# Sequence changes in a minibinder against the small subunit of molybdopterin converting factor

The target is the small subunit of a bacterial molybdopterin converting factor.

Target sequence: MVKVTVKLFATLQTGRFEIRNEEFEDGVTVNDVMCKYGLTKGQVLLILINGRHADYETPLAQGDTVALFPPIGGG

Starting binder sequence: SKREIYRALERAVNNEDQKEFLRLKRILRRRYGKRHPNAMQYLDAAADLDLNDKGKRENALRLVGMFVAAL

Backbone model:
Amino acid sequence: MVKVTVKLFATLQTGRFEIRNEEFEDGVTVNDVMCKYGLTKGQVLLILINGRHADYETPLAQGDTVALFPPIGGG
Amino acid sequence: SKREIYRALERAVNNEDQKEFLRLKRILRRRYGKRHPNAMQYLDAAADLDLNDKGKRENALRLVGMFVAAL
Repeated sequence: MVKVTVKLFATLQTGRFEIRNEEFEDGVTVNDVMCKYGLTKGQVLLILINGRHADYETPLAQGDTVALFPPIGGG
Repeated sequence: SKREIYRALERAVNNEDQKEFLRLKRILRRRYGKRHPNAMQYLDAAADLDLNDKGKRENALRLVGMFVAAL
């Protein structure tokens, strides 16, 4: 099990949360985290793990902070 | 102007000047924070990044760009 902090920004927070501490199975990816909260790839533009750029397939490690940011505009 | 805002923030990031970045953020929150709370979250996220780290500095610039685009 790995303990991670999940941060959602801007409109991703609506109906969800701003920050949450979670536990996942070893091998968990960013995409797995997104699926848990009902987030699709079209809803997330930027993914940061510990402040560094990541993608949907990036595995998370013990103590990681993952931050998810939505696209700008789409007016 | 949005271009002037971007260039000022960009200079602070590129100079690794956390104090100047925070000073600019305070000014921009006073000017835009009430009407653009979501935009300010991008700037807040950028402010939390360690500007001495090149990869985090690059992400701070991406977040600054997202802030300006959201105004």

All structures, and the effect of every mutation on binding, are computed predictions rather than measurements.

(1) For the Q41Y, A45K, L63V variant of the binder, predicted binding is weaker. In helix 3, binder Q41 originally hydrogen-bonds to target Q13 and the backbone of target A10, while A45 rests on target F9 and F69. In helix 4, L63 lies against target L46 and F69. The variant docks differently, with all three new side chains meeting target I72 and Y41 also reaching target L45 and P71. The mutations together appear incompatible with the original fit. The starting design remains the template, the best design so far and the basis of the next variant.

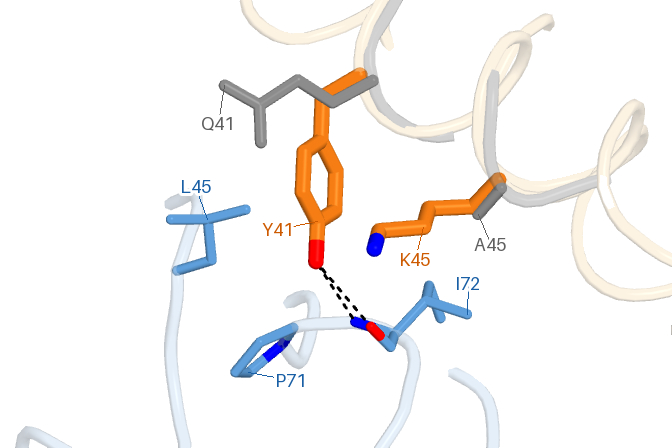
Q41Y and A45K near target L45, P71 and I72, with the old binder laid onto the new pose, old side chains in gray, new ones in orange and target residues in blue. Each close-up shows one of several predicted models, with close polar atoms joined by dashes; some don't hold up in repeat predictions, and the text doesn't count them.

(2) The effect of K56R on predicted binding is positive. In helix 4, lysine touches only target G51. Arginine keeps that contact, reaches target R52 and hydrogen-bonds to the backbone of target N50. Its guanidinium group is a good donor to backbone carbonyls, which plausibly outweighs the nearby positive charge of target R52. This variant becomes the template.

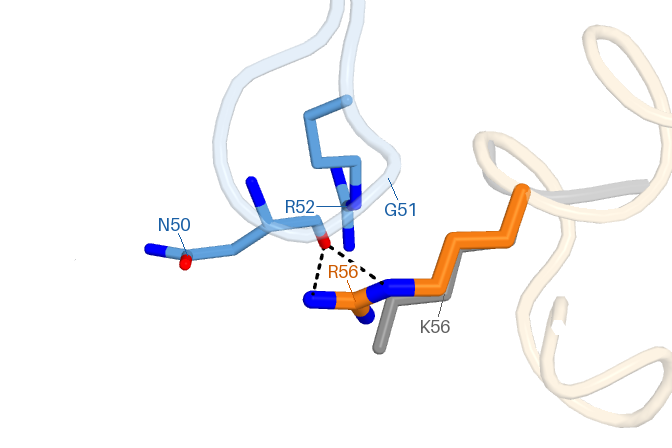
K56R beside target N50, G51 and R52.

(3) With H36K, N38D and N59S, predicted binding goes up sharply. Binder loop position 36 has no stable target contact before or after. D38, in helix 3, still touches target A10, and S59, in helix 4, retains both the contact with target L48 and the hydrogen bond to the target G51 backbone. The visible gain is at binder M66, which now meets target L45 and L46. The smaller serine may let helix 4 settle closer, but no single mutation can be credited. All three enter the template.

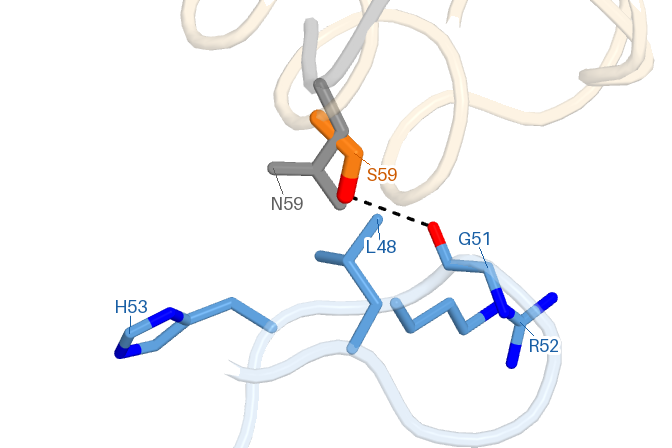
N59S among target L48, G51, R52 and H53.

(4) For the Q41F variant, the interface is predicted to be much weaker. Phenylalanine touches target A10 but cannot reproduce glutamine's hydrogen bonds to that residue's backbone and to target Q13. Binder D38 also loses contact with target A10. Since the mutation stands alone, it suggests that the polar amide matters more here than added hydrophobic surface.

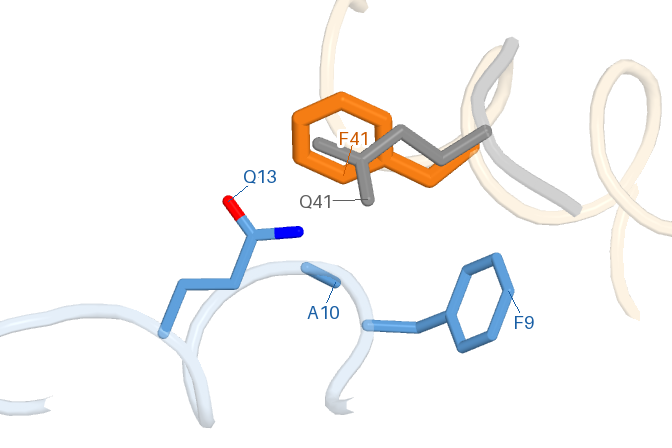
Q41F near target F9, A10 and Q13.

(5) The computed effect of R62K on binding is about neutral. Both side chains lie against target L46 from helix 4, and either aliphatic stem can presumably cover the leucine while leaving its charge exposed. The template keeps R62.

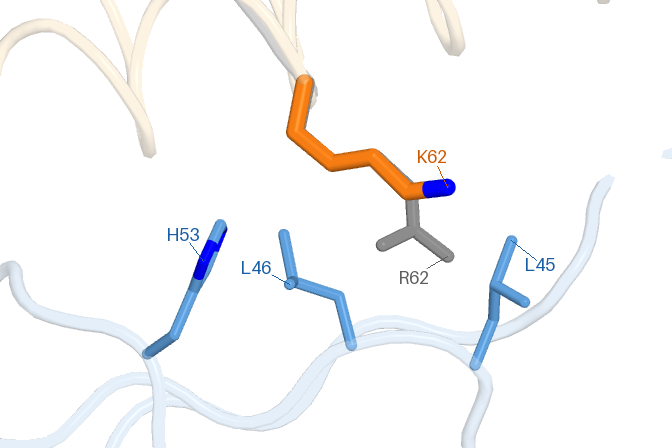
R62K with target L45, L46 and H53.

(6) Under L63M, A69G and A70R, all in helix 4, expected binding falls steeply. M63 keeps target F69 but exchanges target L46 for L48, and G69, like the alanine, only grazes target I72. R70 gains a hydrogen bond to the target P71 backbone, while binder Y42 loses its bond to the target P70 backbone. Altered packing, that lost bond and glycine's low helix propensity could each contribute.

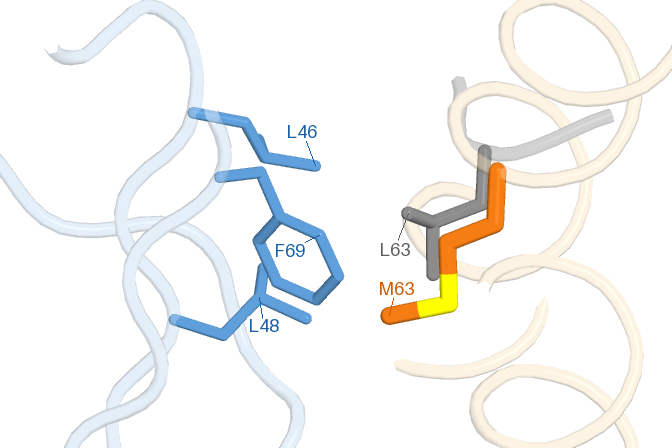
L63M against target L46, L48 and F69.

(7) The Q41M, R56K, A69K variant is predicted to bind far less well. M41 touches target A10 without either of glutamine's hydrogen bonds, and K56 gives up the bond to the target N50 backbone. K69 makes fuller contact with target I72 than alanine does. The lost polar contacts are the likely cause, in agreement with variants 2 and 4.

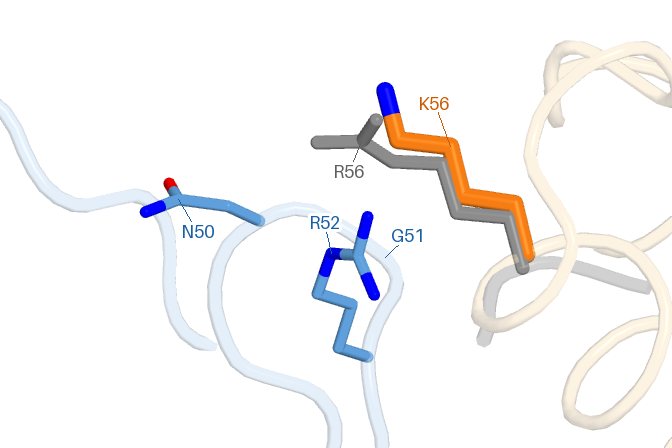
R56K beside target N50, G51 and R52.

(8) The effect of Y42S, A45L and R56W on modelled binding is strongly negative. No reliable pose emerges, so only the old contacts offer guidance. Binder Y42 lays its ring on target F69 and hydrogen-bonds to the target P70 backbone, a span that serine is probably too short to cover. Leucine may crowd target F9 and F69, and tryptophan replaces the arginine that bonds to target N50.

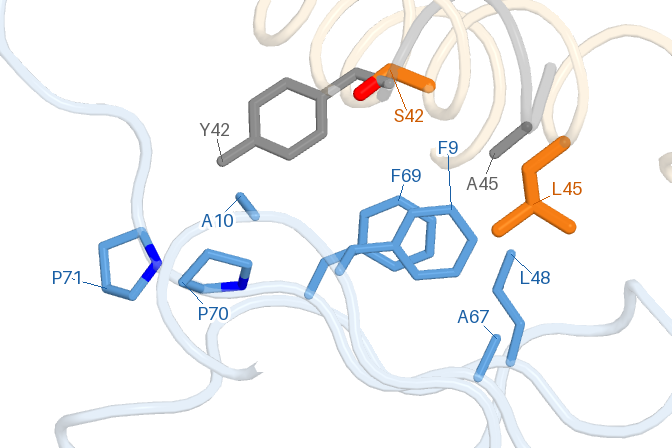
A45L and Y42S with target residues including F9, F69 and P70.

(9) With D38E, G55M and L63M, predicted binding drops a long way. E38 only brushes target A10 and T11, where aspartate sits firmly against target A10. M55, in helix 4, leans on target R52, which glycine scarcely reaches, and M63 again trades target L46 for L48. The recurrence casts suspicion on L63M, although neither variant isolates it.

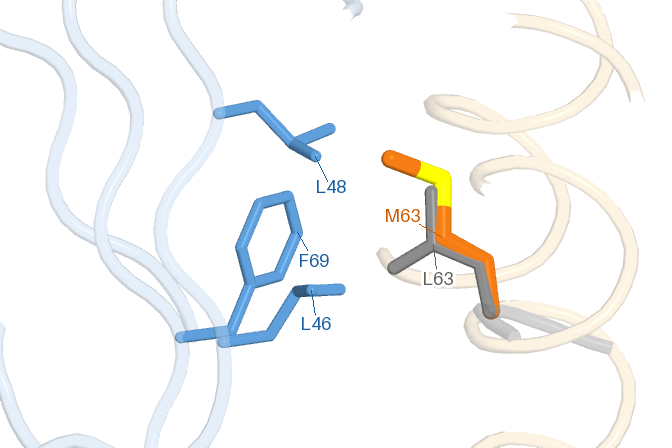
L63M near target L46, L48 and F69.

(10) For the Q18K, D38N, S59V variant, computed binding is weaker. Binder position 18, in helix 2, makes no lasting target contact, and N38 still touches target A10. V59 meets target L48, R52 and H53 but has no hydroxyl to bond to the target G51 backbone, and binder M66 loses target L45. The missing hydrogen bond is a reasonable explanation, though the changes in charge may also count.

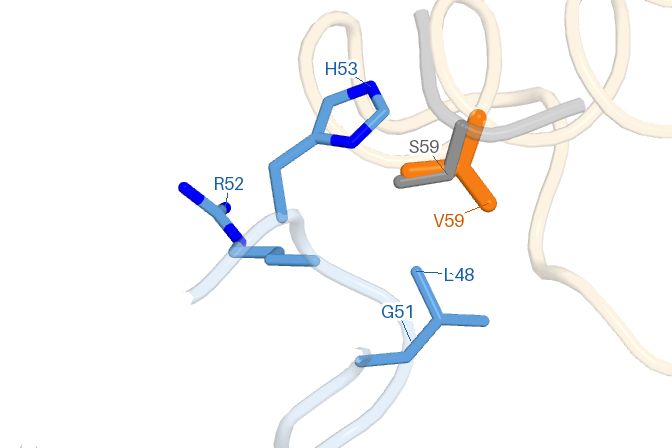
S59V among target L48, G51, R52 and H53.

(11) The predicted effect of R56W on binding is markedly negative. Tryptophan finds no stable partner in place of target N50 and G51, and the pose shifts. Binder Q41 leaves target A10 and Q13 to bond with target E18, and D38 also loses its contact. New contacts from binder Y42 to target F9 and from binder L49 to target L48 do not compensate. R56 thus seems to help position the whole binder.

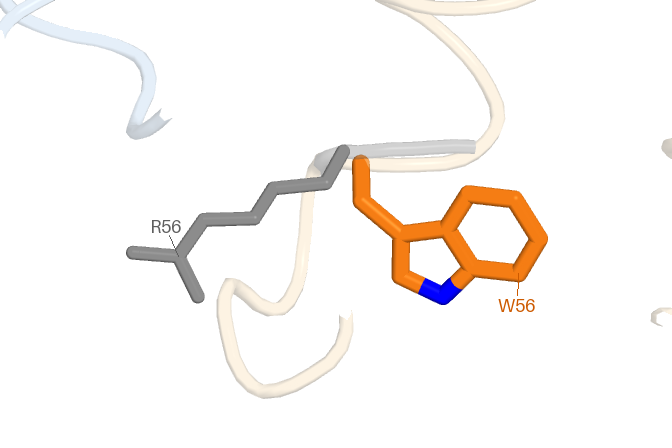
R56W, with the old binder laid onto the new pose and no target residue near enough to draw.

(12) With A70W, expected binding goes down. Alanine at this end of helix 4 hardly reaches target I72, whereas tryptophan lies against target I72 and G73. The contacts do not explain the decline, but they show that touching more of the target need not improve a design.

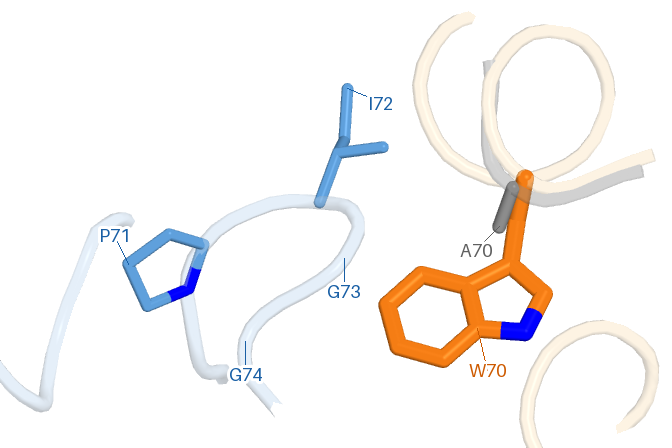
A70W alongside target P71, I72, G73 and G74.

(13) For the A45V, A69L, A70L variant, the modelled interface is weaker. V45 retains target F9 and F69, and both leucines turn glancing contacts with target I72 into fuller ones. However, the hydrogen bonds from binder Q41 to target Q13 and from binder Y42 to target P70 disappear, as does the contact of M66 with target L45. The added bulk may hold the helices away from their preferred seat.

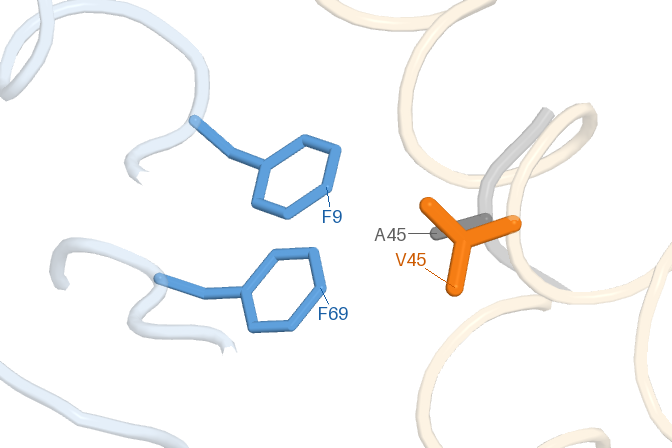
A45V against target F9 and F69.

(14) The effect of Q41Y, D53T and L63V on predicted binding is strongly negative. The variant cannot be placed on the target with confidence, so its contacts are unknown. It lacks the amide of Q41, the loop carboxylate of D53 that forms a salt bridge with target R52, and the reach of L63 toward target L46 and F69. Their separate costs cannot be resolved.

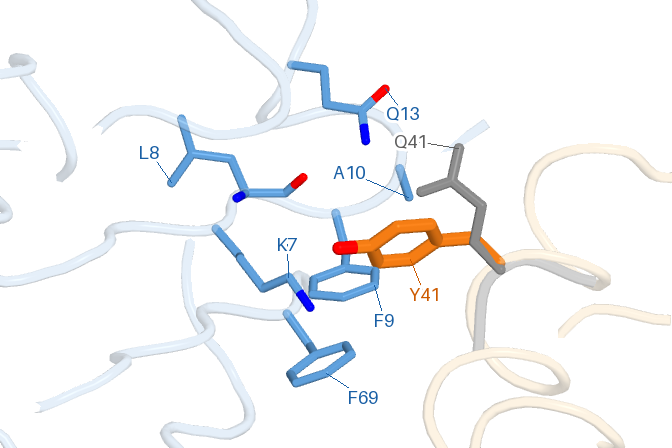
Q41Y, with the variant laid onto the earlier design's pose, near target residues including F9, A10 and Q13.

(15) With S1D, R29E and L51F, computed binding stays about where it is. Binder positions 1 and 51 lie in loops and position 29 in helix 2, and none holds a target contact before or after. This probably explains their tolerance of such different chemistry. The mutations are not carried forward.

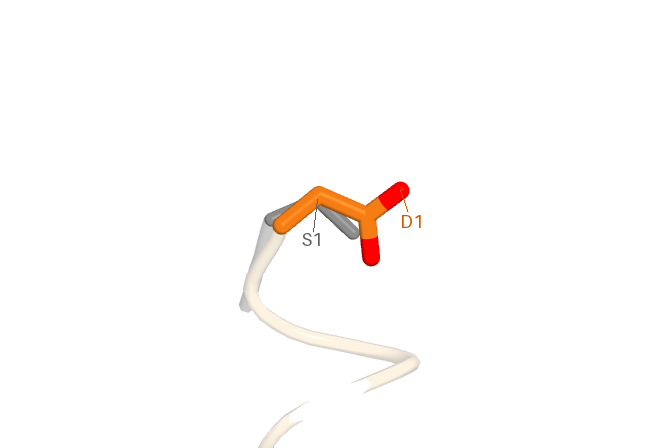
S1D, with no target residue close enough to be shown.

(16) The R56I, R62D, M66Q variant is expected to bind much more weakly. I56 touches target R52 but loses the bond to target N50. D62 leaves target L46 to hydrogen-bond with target H53, Q66 moves from target L45 and L46 to I72, and binder L49 loses target G51. The combination plausibly mismatches both regions, offering a hydrocarbon to a polar backbone and polar groups to a leucine patch.

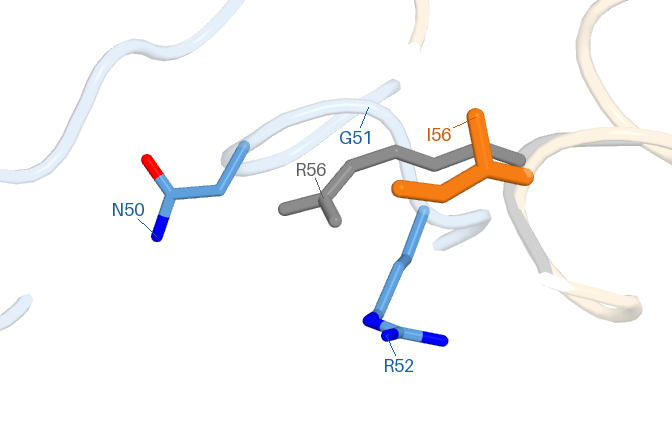
R56I beside target N50, G51 and R52.

(17) The modelled effect of Q41I, G55W and M66L on binding is heavily negative. I41 replaces glutamine's hydrogen bonds with nonpolar contact to target F9 and A10, W55 rests on target R52, and L66 preserves methionine's contacts with target L45 and L46. Binder A45 loses target F9, and D38 moves from target A10 to I72. New hydrogen bonds from binder Y42 and S59 to the target backbone at I72 and H53, respectively, do not rescue the variant. Loss of Q41 is again a likely contributor.

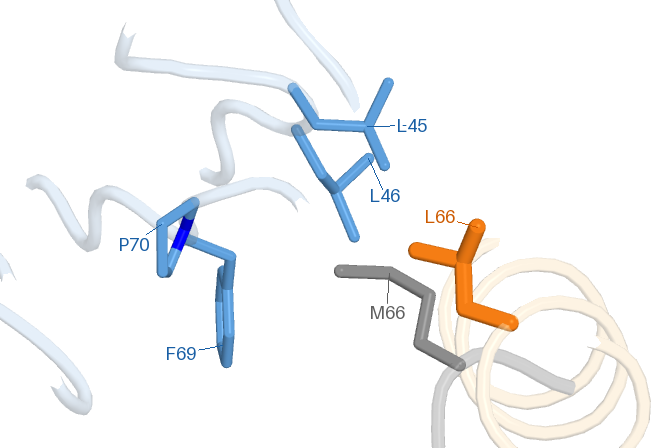
M66L with target L45, L46, F69 and P70.

(18) With A45F, R56Y and S59Q, predicted binding falls greatly. F45 extends beyond target F9 and F69 to target L48, G51 and A67. Y56 keeps a bond to the target N50 backbone, but Q59 touches target L48 and H53 without bonding to target G51. Binder Y42 loses its bond to target P70, while L49 and M66 lose target G51 and L45, respectively. The large ring at position 45 may act as a wedge, gaining contacts at its neighbors' expense.

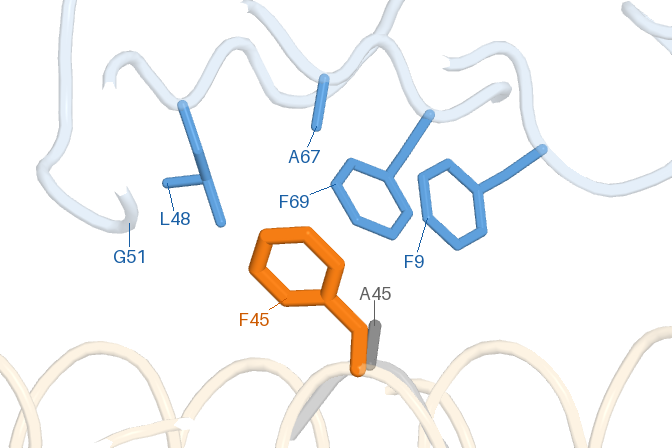
A45F among target F9, L48, G51, A67 and F69.

(19) For the D38N, R56K, S59N variant, predicted binding is far weaker. N38 and N59 keep their predecessors' contacts, but K56 loses the bond to target N50, and binder M66 leaves target L45 and L46. This variant is the starting sequence with only H36K added, so that mutation alone does not reproduce the template's advantage.

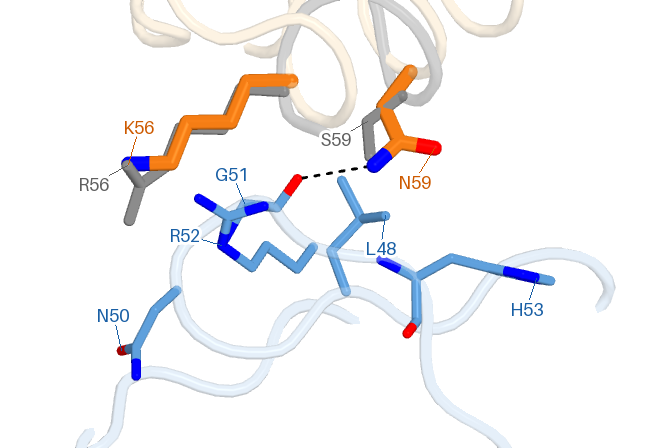
S59N and R56K near target L48, N50, G51, R52 and H53.

The best design overall is variant 3, which carries H36K, N38D, K56R and N59S. Its interface is confidently modelled, and it is predicted to bind far better than the starting design.

Final binder sequence: SKREIYRALERAVNNEDQKEFLRLKRILRRRYGKRKPDAMQYLDAAADLDLNDKGRRESALRLVGMFVAAL

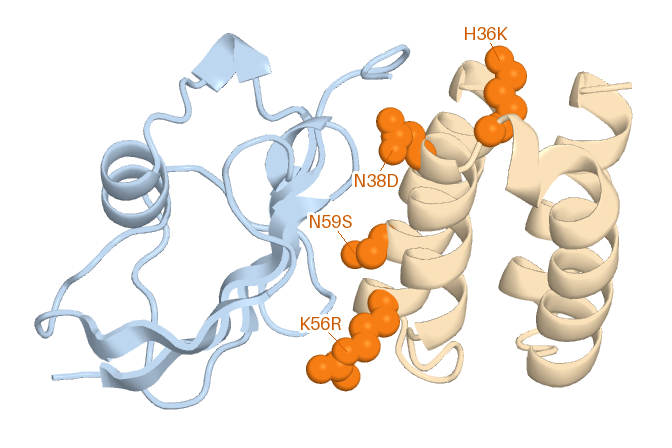
The whole final complex, with the target in pale blue, the binder in pale orange and side chains that differ from the start as orange spheres.

The predictions favor a binder whose helices 3 and 4 cover the hydrophobic target strand residues F9, L45, L46, L48 and F69, while hydrogen-bonding to the surrounding loop backbones. Single mutations give the clearest support to glutamine at binder position 41, bonding to target A10 and Q13, and arginine at 56, bonding to target N50. Combined mutations suggest, less directly, a small alanine at 45, a small hydrogen-bonding serine at 59, tyrosine at 42, leucine at 63 and a hydrophobic side chain such as methionine at 66. The best design also has aspartate at 38, against target A10, and at 53, paired with target R52, though neither is tested alone. Binder position 62 accepts arginine or lysine.

The predictions disfavor replacing the hydrogen-bonding side chains with hydrophobic ones, and they disfavor the variants that enlarge binder positions 45 or 55 or add bulk at 69 and 70 near target I72. On this surface, they reward a close fit that preserves the backbone hydrogen bonds more than the extra contacts of larger side chains.